The target is a bacterial HMA domain-containing protein.

Target sequence: MAAPITYRLHVDGLSCPFCAYGLEKKLGEVDGVQSLETNIKDGTVTVTMKDGAPLSEVSAKQAVKAAGFSLRKLEPVQSAPAGQTK

Starting nanobody, numbered sequentially along the chain shown: QVQLVESGGGLVQAGGSLRLSCVVSGSISDMNIFGWYRQAPGKQRELVAAINSADFINYVDSVKGRFTISKDNAKKTVYLQMNSLKPEDTADYFCNLTIVDLYGPQVWGQGTQVTVSS

Predicted complex (target, then binder):
């Protein structure tokens, strides 16, 4: 069973407390999303995918746009336990 | 260059209704968030309702079912319909525009006073 894959989404417009609601709703509707964590201060959403499910940039961009925001960057974050890479 | 002008505040008896308007002047980006905030005397400003360019709407729990945010893009106007008003709704109400970009710059209106008498 493959480990969950975590992604960091850089999203323009995450500057107010209500801004994240629609974003989390739309991203949570993407197939394979296990959990979400929004960081307003950083303008990011951390998305954890179910085992072996990748998050495509197309799906992420569509969900973010549908929520009324703009996806600036999608990057994978290593799903290995912290510290294993050094 | 973008300005927000609120109107529609006033004195109303508890249980009454008011409709606030926020007229936007100037050019705005397609991706934006409008919000209504309020500030009662001696309290911090709190977000009451927000609507974004994708028509996602959020309310603070204390106003759900009583207040309705809406917008008319042709008139560049954002509304707050306030029904079943309570004395605790008494505050200055401010319109806010947040631009969806890297830093989310904001524009504020001057505010309009709502006073709800018992």
């Amino acid at each position: 069973m493959a480990a969950p894959i975590t992604y960091r989404l850089h999203v323009d417009g995450l500057s107010c407390p209500f801004c994240a609601y629609g974003l989390e709703k739309k991203l949570g509707e993407v197939d394979g999303v296990q959990s979400l964590e929004t960081n307003i201060k950083d303008g990011t959403v951390t998305v954890t995918m179910k085992d072996g499910a990748p998050l495509s940039e197309v799906s992420a961009k569509q969900a973010v746009k549908a929520a009324g925001f703009s996806l600036r960057k999608l990057e994978p974050v290593q799903s290995a336990p912290a510290g294993q890479t050094k | 260059q973008v300005q927000l002008v609120e109107s529609g505040g006033g004195l109303v008896q508890a249980g009454g209704s008011l409709r606030l308007s926020c007229v936007v002047s100037g050019s705005i980006s397609d991706m934006n968030i409008f919000g209504w905030y309020r500030q009662a005397p001696g309290k911090q400003r709190e977000l009451v309702a927000a609507i974004n360019s994708a028509d996602f709407i959020n309310y603070v729990d204390s106003v759900k079912g009583r207040f309705t945010i809406s917008k008319d893009n042709a008139k560049k106007t954002v509304y707050l319909q306030m029904n079943s008003l309570k004395p605790e709704d008494t505050a200055d109400y401010f319109c806010n525009l947040t631009i969806v970009d890297l830093y989310g710059p904001q524009v504020w209106g001057q505010g309009t006073q709502v006073t709800v008498s018992s």

The structures and the binding effects below were all computed, with a model scoring each interface; nothing was measured.

## Trial 1: N58I

Position 58 lies in CDR2 of the nanobody, where the parent sequence has asparagine, a mid-sized polar residue. What does N58I, a swap to branched, greasy isoleucine, do to predicted binding?

The replacement is predicted to be deleterious, so asparagine stays. In the parent sequence, the Asn58 side chain hydrogen-bonds to the backbone of the target's Phe18 and rests against Phe18 and Tyr21. Isoleucine cannot make that hydrogen bond, and the model finds no reliable placement for the variant, so its new contacts cannot be read. One plausible reason for the drop is that the branched side chain is too bulky for this spot.

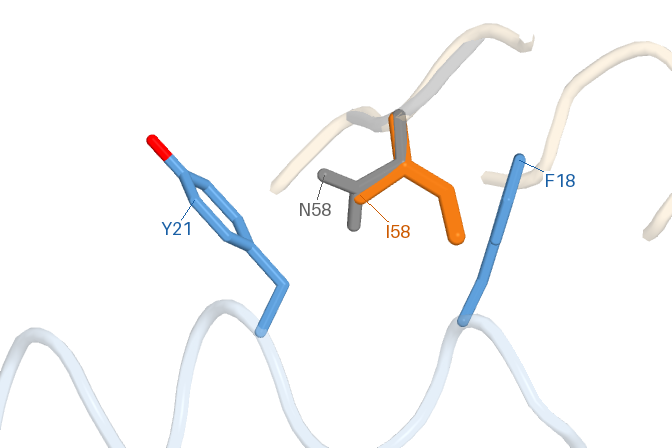
Close-up of N58I laid onto the earlier design's pose, with the old side chain in gray, the new one in orange and the target's Phe18 and Tyr21 in blue. Here and below, any dashes link polar atoms that lie close in one sampled model; only those that persist from model to model count as bonds in the text.

## Trial 2: L102R

Leu102 is in CDR3. How does the design fare when L102R trades this greasy side chain for a long, positively charged one?

It ranks higher than the parent sequence, by a plain margin, and Arg102 is carried forward. Leu102 packs against the target's Arg72. Arg102 still packs there, although it brings a second positive charge close to the first. Like charges normally repel, so the listed contacts do not explain the predicted gain. They show only that the contact with Arg72 survives the change.

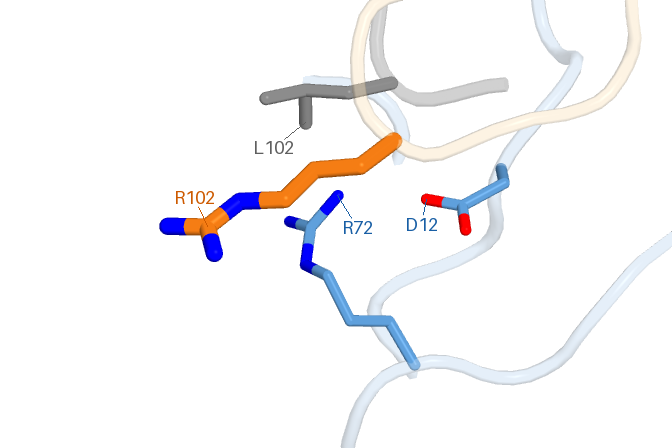
Close-up of L102R, with the target's Asp12 and Arg72.

## Trial 3: V100K

Two residues earlier in CDR3 sits Val100, small and hydrophobic. Would lysine, longer and positively charged, serve better there?

V100K is predicted to be strongly deleterious, and valine is kept. Val100 packs against Asp12, Gly13 and Phe69 of the target. Lysine might have been expected to welcome the acidic Asp12, but the model cannot place the variant with confidence, so no such pairing can be claimed. A likely reason for the fall is that a charged side chain is a poor substitute for a greasy one beside Phe69.

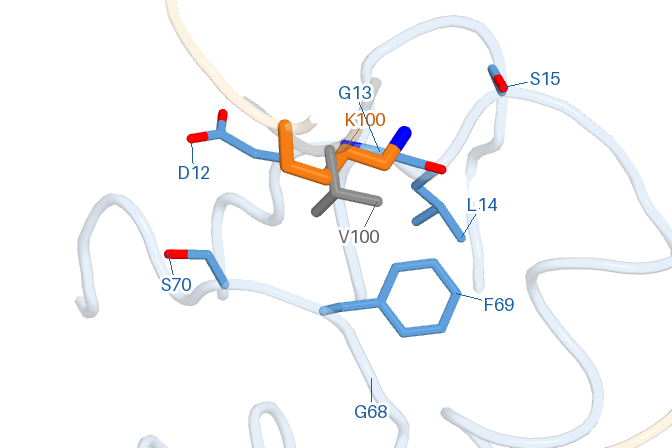
Close-up of V100K, with target residues including Asp12, Gly13, Phe69 and Ser70.

## Trial 4: N58I

The parent sequence now carries Arg102. Does N58I, the CDR2 replacement from the first trial, behave differently in this new background?

It ranks far lower than the parent sequence, a larger drop than before, and Asn58 remains. In this background, Asn58 keeps its side-chain hydrogen bond to the backbone of the target's Phe18 and packs on Phe18, but no longer on Tyr21. With isoleucine, the model again offers no dependable arrangement. The extra bulk of the side chain remains a reasonable suspect, though the contacts do not say why the penalty has grown.

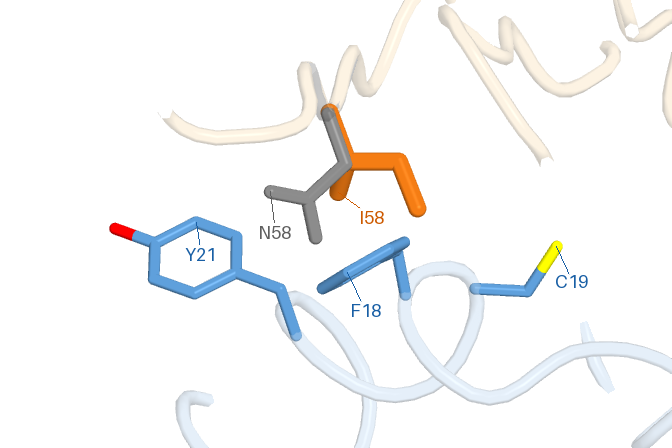
Close-up of N58I laid onto the earlier design's pose, with the target's Phe18, Cys19 and Tyr21.

## Trial 5: I99V

Ile99 is in CDR3, next to Val100. What follows from I99V, which trims the side chain slightly and keeps it hydrophobic?

The replacement is predicted to be neutral, and the parent sequence stands unchanged. Neither Ile99 nor Val99 holds a steady contact with the target. A small change of size at a residue that does not meet the target would be expected to matter little.

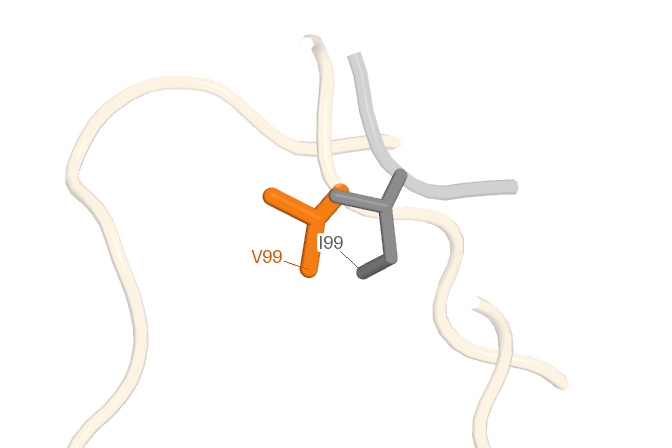
Close-up of I99V, with no target residue near enough to be drawn.

## Trial 6: N52D

Asn52 belongs to CDR2. Aspartate has nearly the same shape but carries a negative charge. Is N52D tolerated?

No: it ranks far lower, and asparagine stays. The Asn52 side chain hydrogen-bonds to the backbone of the target's Ala67. Once aspartate is in place, the model no longer settles on a trustworthy interface, so the fate of that bond is unknown. Because the two side chains are so alike in size, the added charge is the likeliest cause.

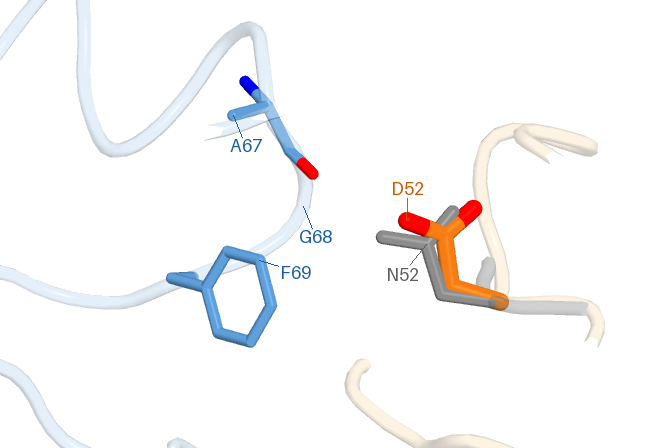
Close-up of N52D laid onto the earlier design's pose, with the target's Ala67, Gly68 and Phe69.

## Trial 7: R102N

Position 102 in CDR3 now holds arginine. What if R102N makes the side chain shorter and neutral while keeping it polar?

The variant ranks lower than the parent sequence, by a plain margin, and Arg102 is retained. Arg102 packs on the target's Arg72 despite the matching charge. Asparagine removes the repulsion, yet the prediction worsens and the variant has no reliable placement. Perhaps the shorter side chain cannot cover Arg72 as well.

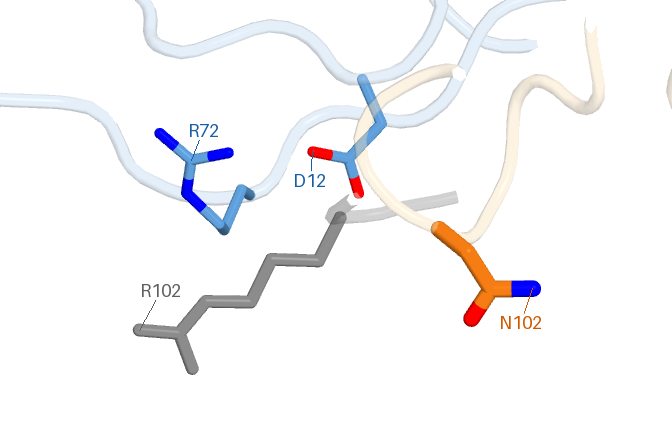
Close-up of R102N laid onto the earlier design's pose, with the target's Asp12 and Arg72.

## Trial 8: N58G

Back in CDR2, N58G removes the side chain at position 58 altogether. Does the design suffer or profit?

It profits: N58G is predicted to be strongly beneficial, and Gly58 joins Arg102 in the parent sequence. The cost is visible, since the side-chain hydrogen bond to the backbone of the target's Phe18 goes and only a slight touch on Phe18 remains. Contacts appear elsewhere, however. The binder's Ile33 packs on Gly13, Asn52 packs on Cys19, and the backbone of Ile57 hydrogen-bonds to Tyr21. Glycine's minimal size may let the neighbouring parts of the binder sit closer to the target.

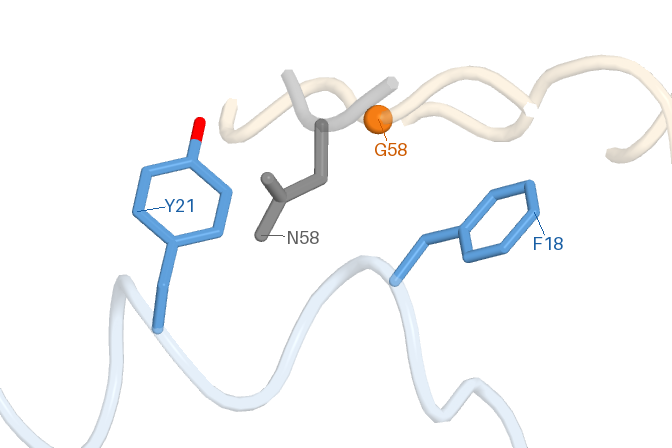
Close-up of N58G, with the target's Phe18 and Tyr21.

## Trial 9: Y59H

Tyr59 follows directly in CDR2. How much depends on it, if Y59H installs a smaller, more polar ring?

Very little, it seems, for the replacement is predicted to be neutral and tyrosine is kept. Tyr59 only grazes the target's Phe18, and His59 does the same. A side chain with so light a contact would be expected to have little influence.

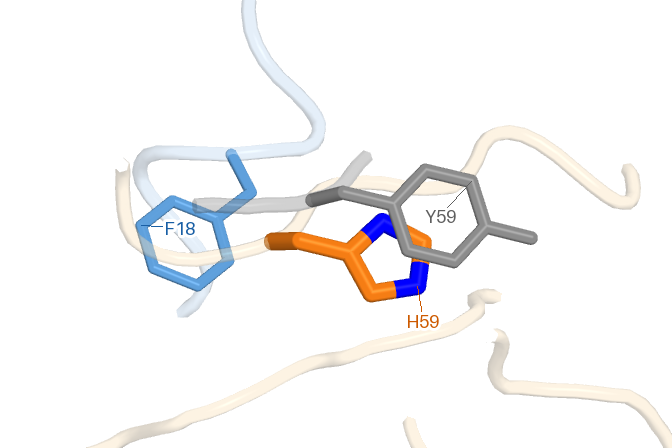
Close-up of Y59H, with the target's Phe18.

## Trial 10: V100Q

At position 100 in CDR3, V100Q introduces a polar side chain that has no charge. Is that an acceptable stand-in for valine?

It ranks far lower than the parent sequence, so Val100 stays. Valine's packing on the target's Asp12, Gly13 and Phe69 gives way to faint touches on Asp12 and Ser70. The damage spreads: Met31 no longer packs on Phe69, Asn52 loses Cys19, and the backbone hydrogen bond from Arg102 to Asp12 disappears. Glutamine's polarity probably suits the surroundings of Phe69 poorly.

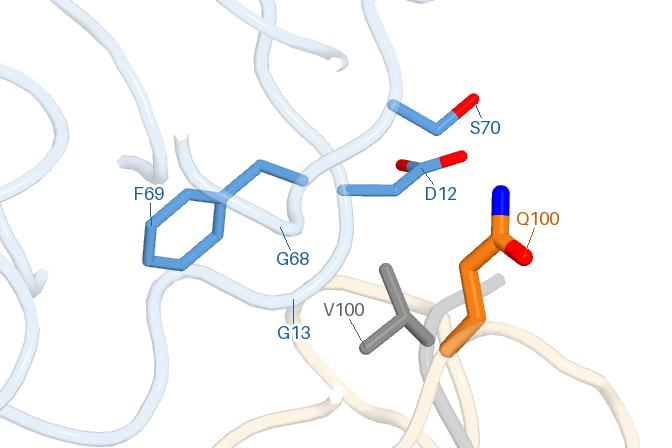
Close-up of V100Q, with the target's Asp12, Gly13, Gly68, Phe69 and Ser70.

## Trial 11: F56M

Phe56 is an aromatic residue in CDR2. Can methionine, which is flexible and also hydrophobic, take over its work?

Not fully. F56M is predicted to be deleterious, by a plain rather than a large margin, and phenylalanine remains. Phe56 packs on the target's Tyr21, Gly22, Lys26 and Ala67. Met56 holds all of these except Tyr21. Elsewhere, Val60 gains packing on Phe18 while Asn52 loses it on Cys19. Losing the flat aromatic ring beside Tyr21 is a plausible cause.

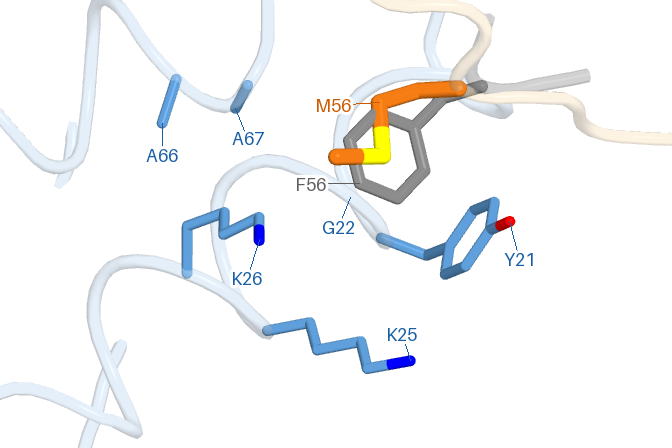
Close-up of F56M, with target residues including Tyr21, Gly22, Lys26 and Ala67.

## Trial 12: G58W

Position 58 now has no side chain. What does G58W do by placing the largest one there?

It ranks far lower, and Gly58 is kept. Glycine touches the target's Phe18 only lightly, so tryptophan might look like a chance to add aromatic contact with it. Instead, the model finds no convincing arrangement for the variant. The most likely reason is sheer size.

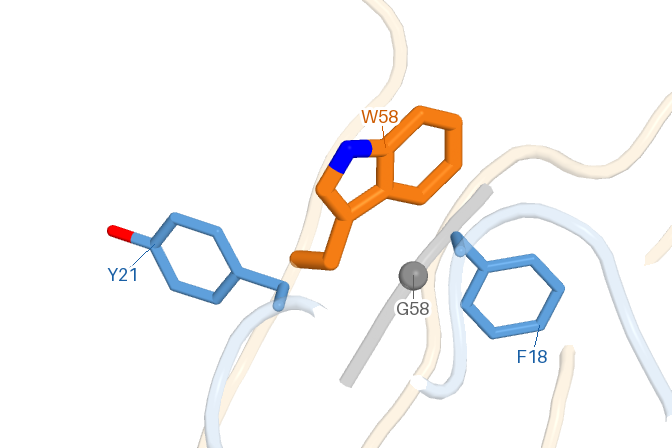
Close-up of G58W, with the target's Phe18 and Tyr21.

## Trial 13: V100P

Proline is compact and largely nonpolar, like valine, but its ring makes the backbone rigid. Does V100P work in CDR3?

It is predicted to be strongly deleterious, and valine holds its place. Pro100 only skims the target's Asp12, Gly13, Gly68 and Ser70, and the contact with Phe69 is gone. In CDR2, Val60 gains packing on Phe18, but Asn52 loses Cys19, Phe56 loses Tyr21, and the backbone hydrogen bond from Ile57 to Tyr21 is lost. Proline's stiffness may prevent the loop from keeping valine's close fit.

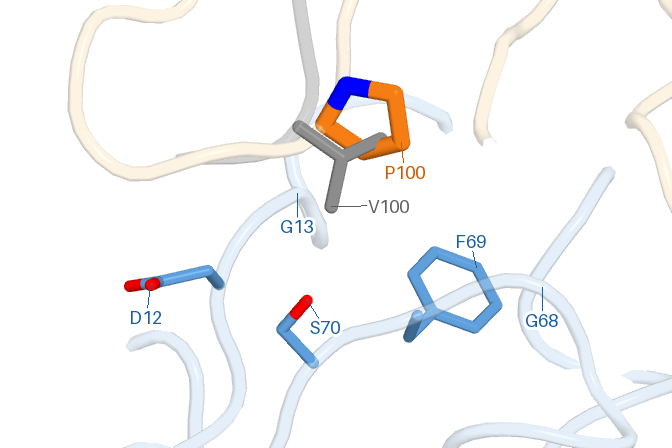
Close-up of V100P, with the target's Asp12, Gly13, Gly68, Phe69 and Ser70.

## Trial 14: N52L

Leucine is close to asparagine in size but purely hydrophobic. What happens in CDR2 with N52L?

The variant ranks far lower than the parent sequence, and Asn52 stays. Asn52 now does two jobs, packing on the target's Cys19 and using its side chain to hydrogen-bond to the backbone of Ala67. Leucine could pack but cannot form that bond, which probably contributes to the fall. The model gives no reliable placement, so the remaining contacts cannot be judged.

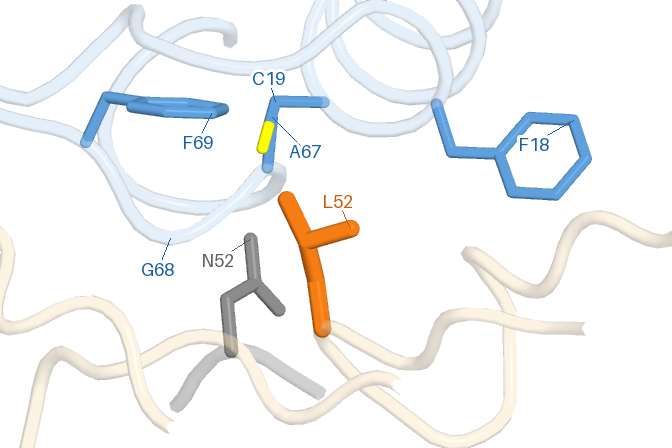
Close-up of N52L, with the target's Phe18, Cys19, Ala67, Gly68 and Phe69.

## Trial 15: I57F

Ile57 sits between Phe56 and Gly58 in CDR2. What does I57F bring by exchanging an aliphatic side chain for a larger aromatic one?

A large predicted gain: the replacement ranks far higher, and Phe57 enters the parent sequence alongside Arg102 and Gly58. Its own listed contact does not change, because the backbone of residue 57 hydrogen-bonds to the target's Tyr21 before and after. The new contacts belong to other binder residues. Leu47 packs on Pro17, Ala50 on Cys16, and Phe56 on Cys19. The larger side chain may help to hold these neighbours against the target, though the contacts do not prove it.

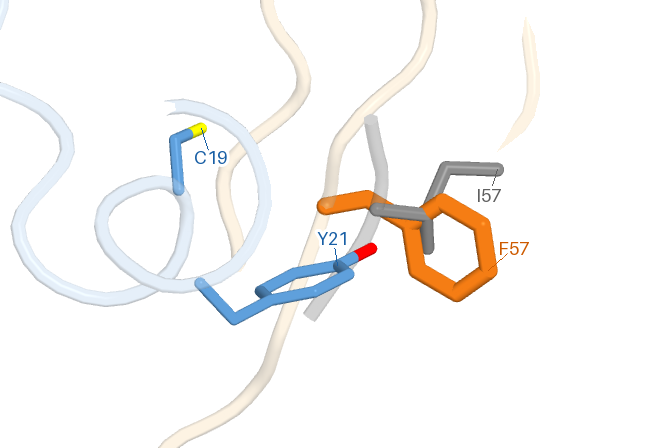
Close-up of I57F, with the target's Cys19 and Tyr21.

## Trial 16: F56Q

With Phe57 in place, is the aromatic ring at position 56 in CDR2 still needed, or will the polar side chain of F56Q do?

F56Q is predicted to be strongly deleterious, so Phe56 stays. Phenylalanine packs on the target's Cys19, Tyr21, Gly22, Lys26 and Ala67, whereas Gln56 keeps only Cys19 and Gly22. The backbone hydrogen bond from Phe57 to Tyr21 also vanishes. A polar, non-aromatic side chain is probably a weak replacement on a surface covered this broadly by a ring.

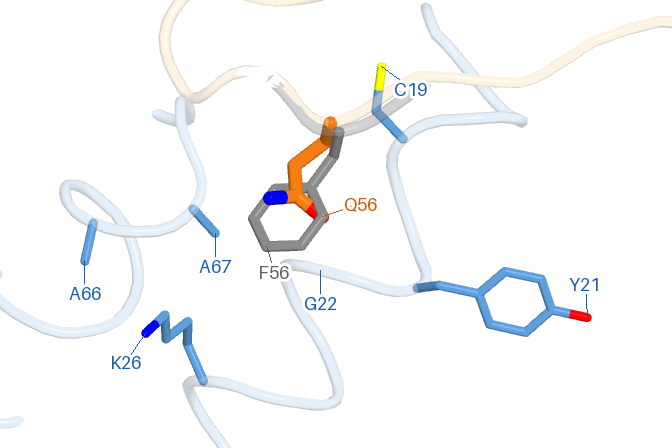
Close-up of F56Q, with target residues including Cys19, Tyr21, Gly22, Lys26 and Ala67.

## Trial 17: Y59M

Y59M replaces the CDR2 tyrosine with a flexible, unringed hydrophobic residue. Does the ring at position 59 matter?

Apparently not, since the design ranks level with the parent sequence, which keeps Tyr59. Both side chains make only a glancing contact with the target's Phe18. In the variant, Ala50 and Val60 of the binder also pack on Phe18, yet the prediction does not improve. More contacts on a list need not mean stronger predicted binding.

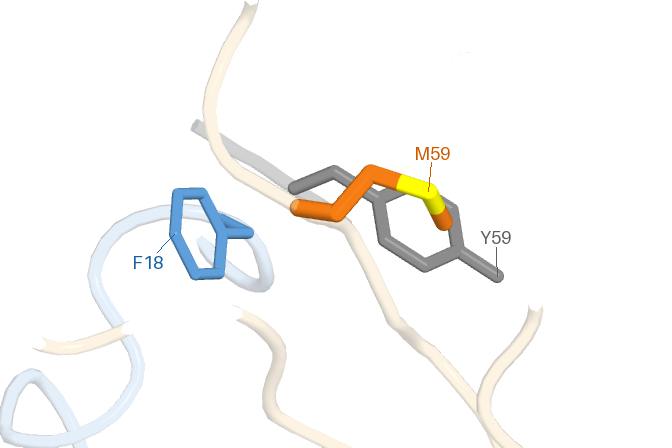
Close-up of Y59M, with the target's Phe18.

## Trial 18: F57T

Threonine is smaller than phenylalanine and partly polar. Can it replace Phe57 in CDR2?

F57T ranks far lower, and phenylalanine is retained. The backbone hydrogen bond from residue 57 to the target's Tyr21 survives, so that bond cannot account for the difference. What goes is packing by neighbours: Ala50 on Cys16, and both Asn52 and Phe56 on Cys19. This fits the idea that a large hydrophobic side chain at 57 supports the residues around it.

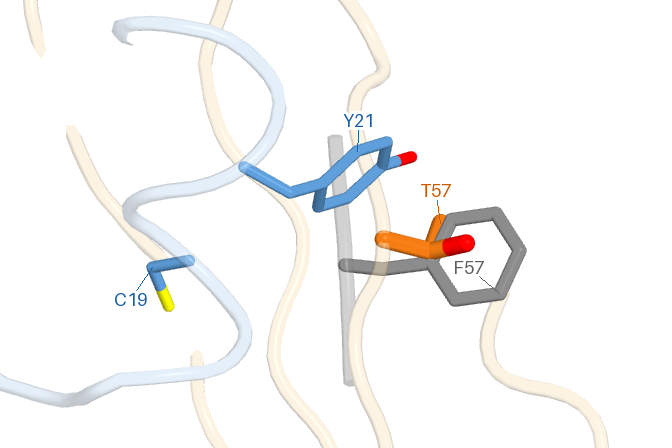
Close-up of F57T, with the target's Cys19 and Tyr21.

## Trial 19: Y59F

Y59F keeps the ring in CDR2 and removes only its hydroxyl group. Is that hydroxyl important?

The replacement is predicted to be neutral, and the parent sequence keeps tyrosine. Phe59, like Tyr59, brushes the target's Phe18 and does no more. Nothing in the contacts suggests a role for the hydroxyl.

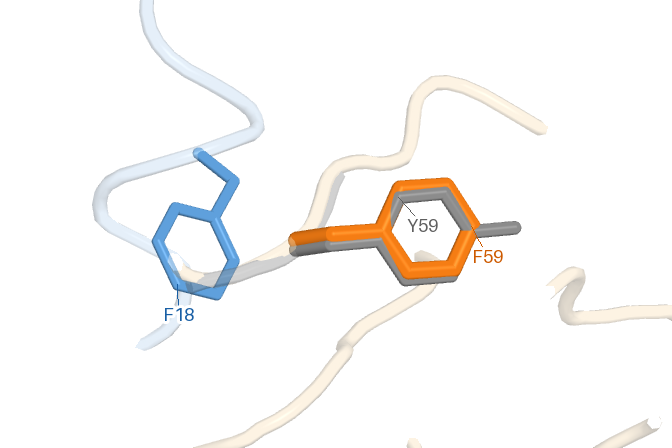
Close-up of Y59F, with the target's Phe18.

## The overall best

The best design is the parent sequence left after the last trial. It carries L102R, N58G and I57F, and is predicted to rank far higher than the starting nanobody.

Final sequence: QVQLVESGGGLVQAGGSLRLSCVVSGSISDMNIFGWYRQAPGKQRELVAAINSADFFGYVDSVKGRFTISKDNAKKTVYLQMNSLKPEDTADYFCNLTIVDRYGPQVWGQGTQVTVSS

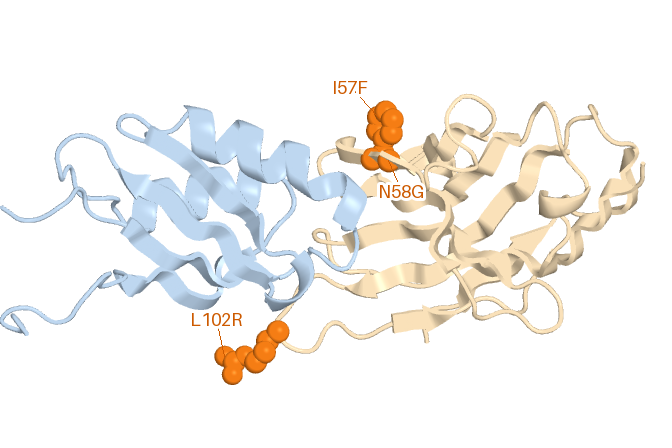
The whole final complex, with the target in pale blue, the binder in pale orange and the side chains that differ from the start as orange spheres.

## What this target wants from a binder

The predictions favor a largely hydrophobic, closely fitted surface, with a few polar contacts at set places. Position 100 should hold valine, which packs on Asp12, Gly13 and Phe69 of the target; lysine, glutamine and proline all rank far lower. Position 56 calls for an aromatic ring spread over the stretch from Cys19 to Lys26 and Ala67. Methionine is a partial substitute there, and glutamine a poor one.

Position 52 needs asparagine, whose side chain hydrogen-bonds to the backbone of Ala67; neither a charged nor a greasy replacement of similar size is favored. At position 58, glycine beats asparagine, and both isoleucine and tryptophan do badly, so bulk is best avoided. Position 57 favors phenylalanine over isoleucine or threonine, apparently through its effect on neighbouring residues.

Arginine at 102 ranks above leucine and asparagine, even beside the target's Arg72, for reasons the contacts leave open. Positions 59 and 99 tolerate the changes tried, which makes them poor places to look for large predicted gains. Met31, Ile33, Leu47 and Ala54 also touch the target in the final model, but they were never varied, so their importance remains untested.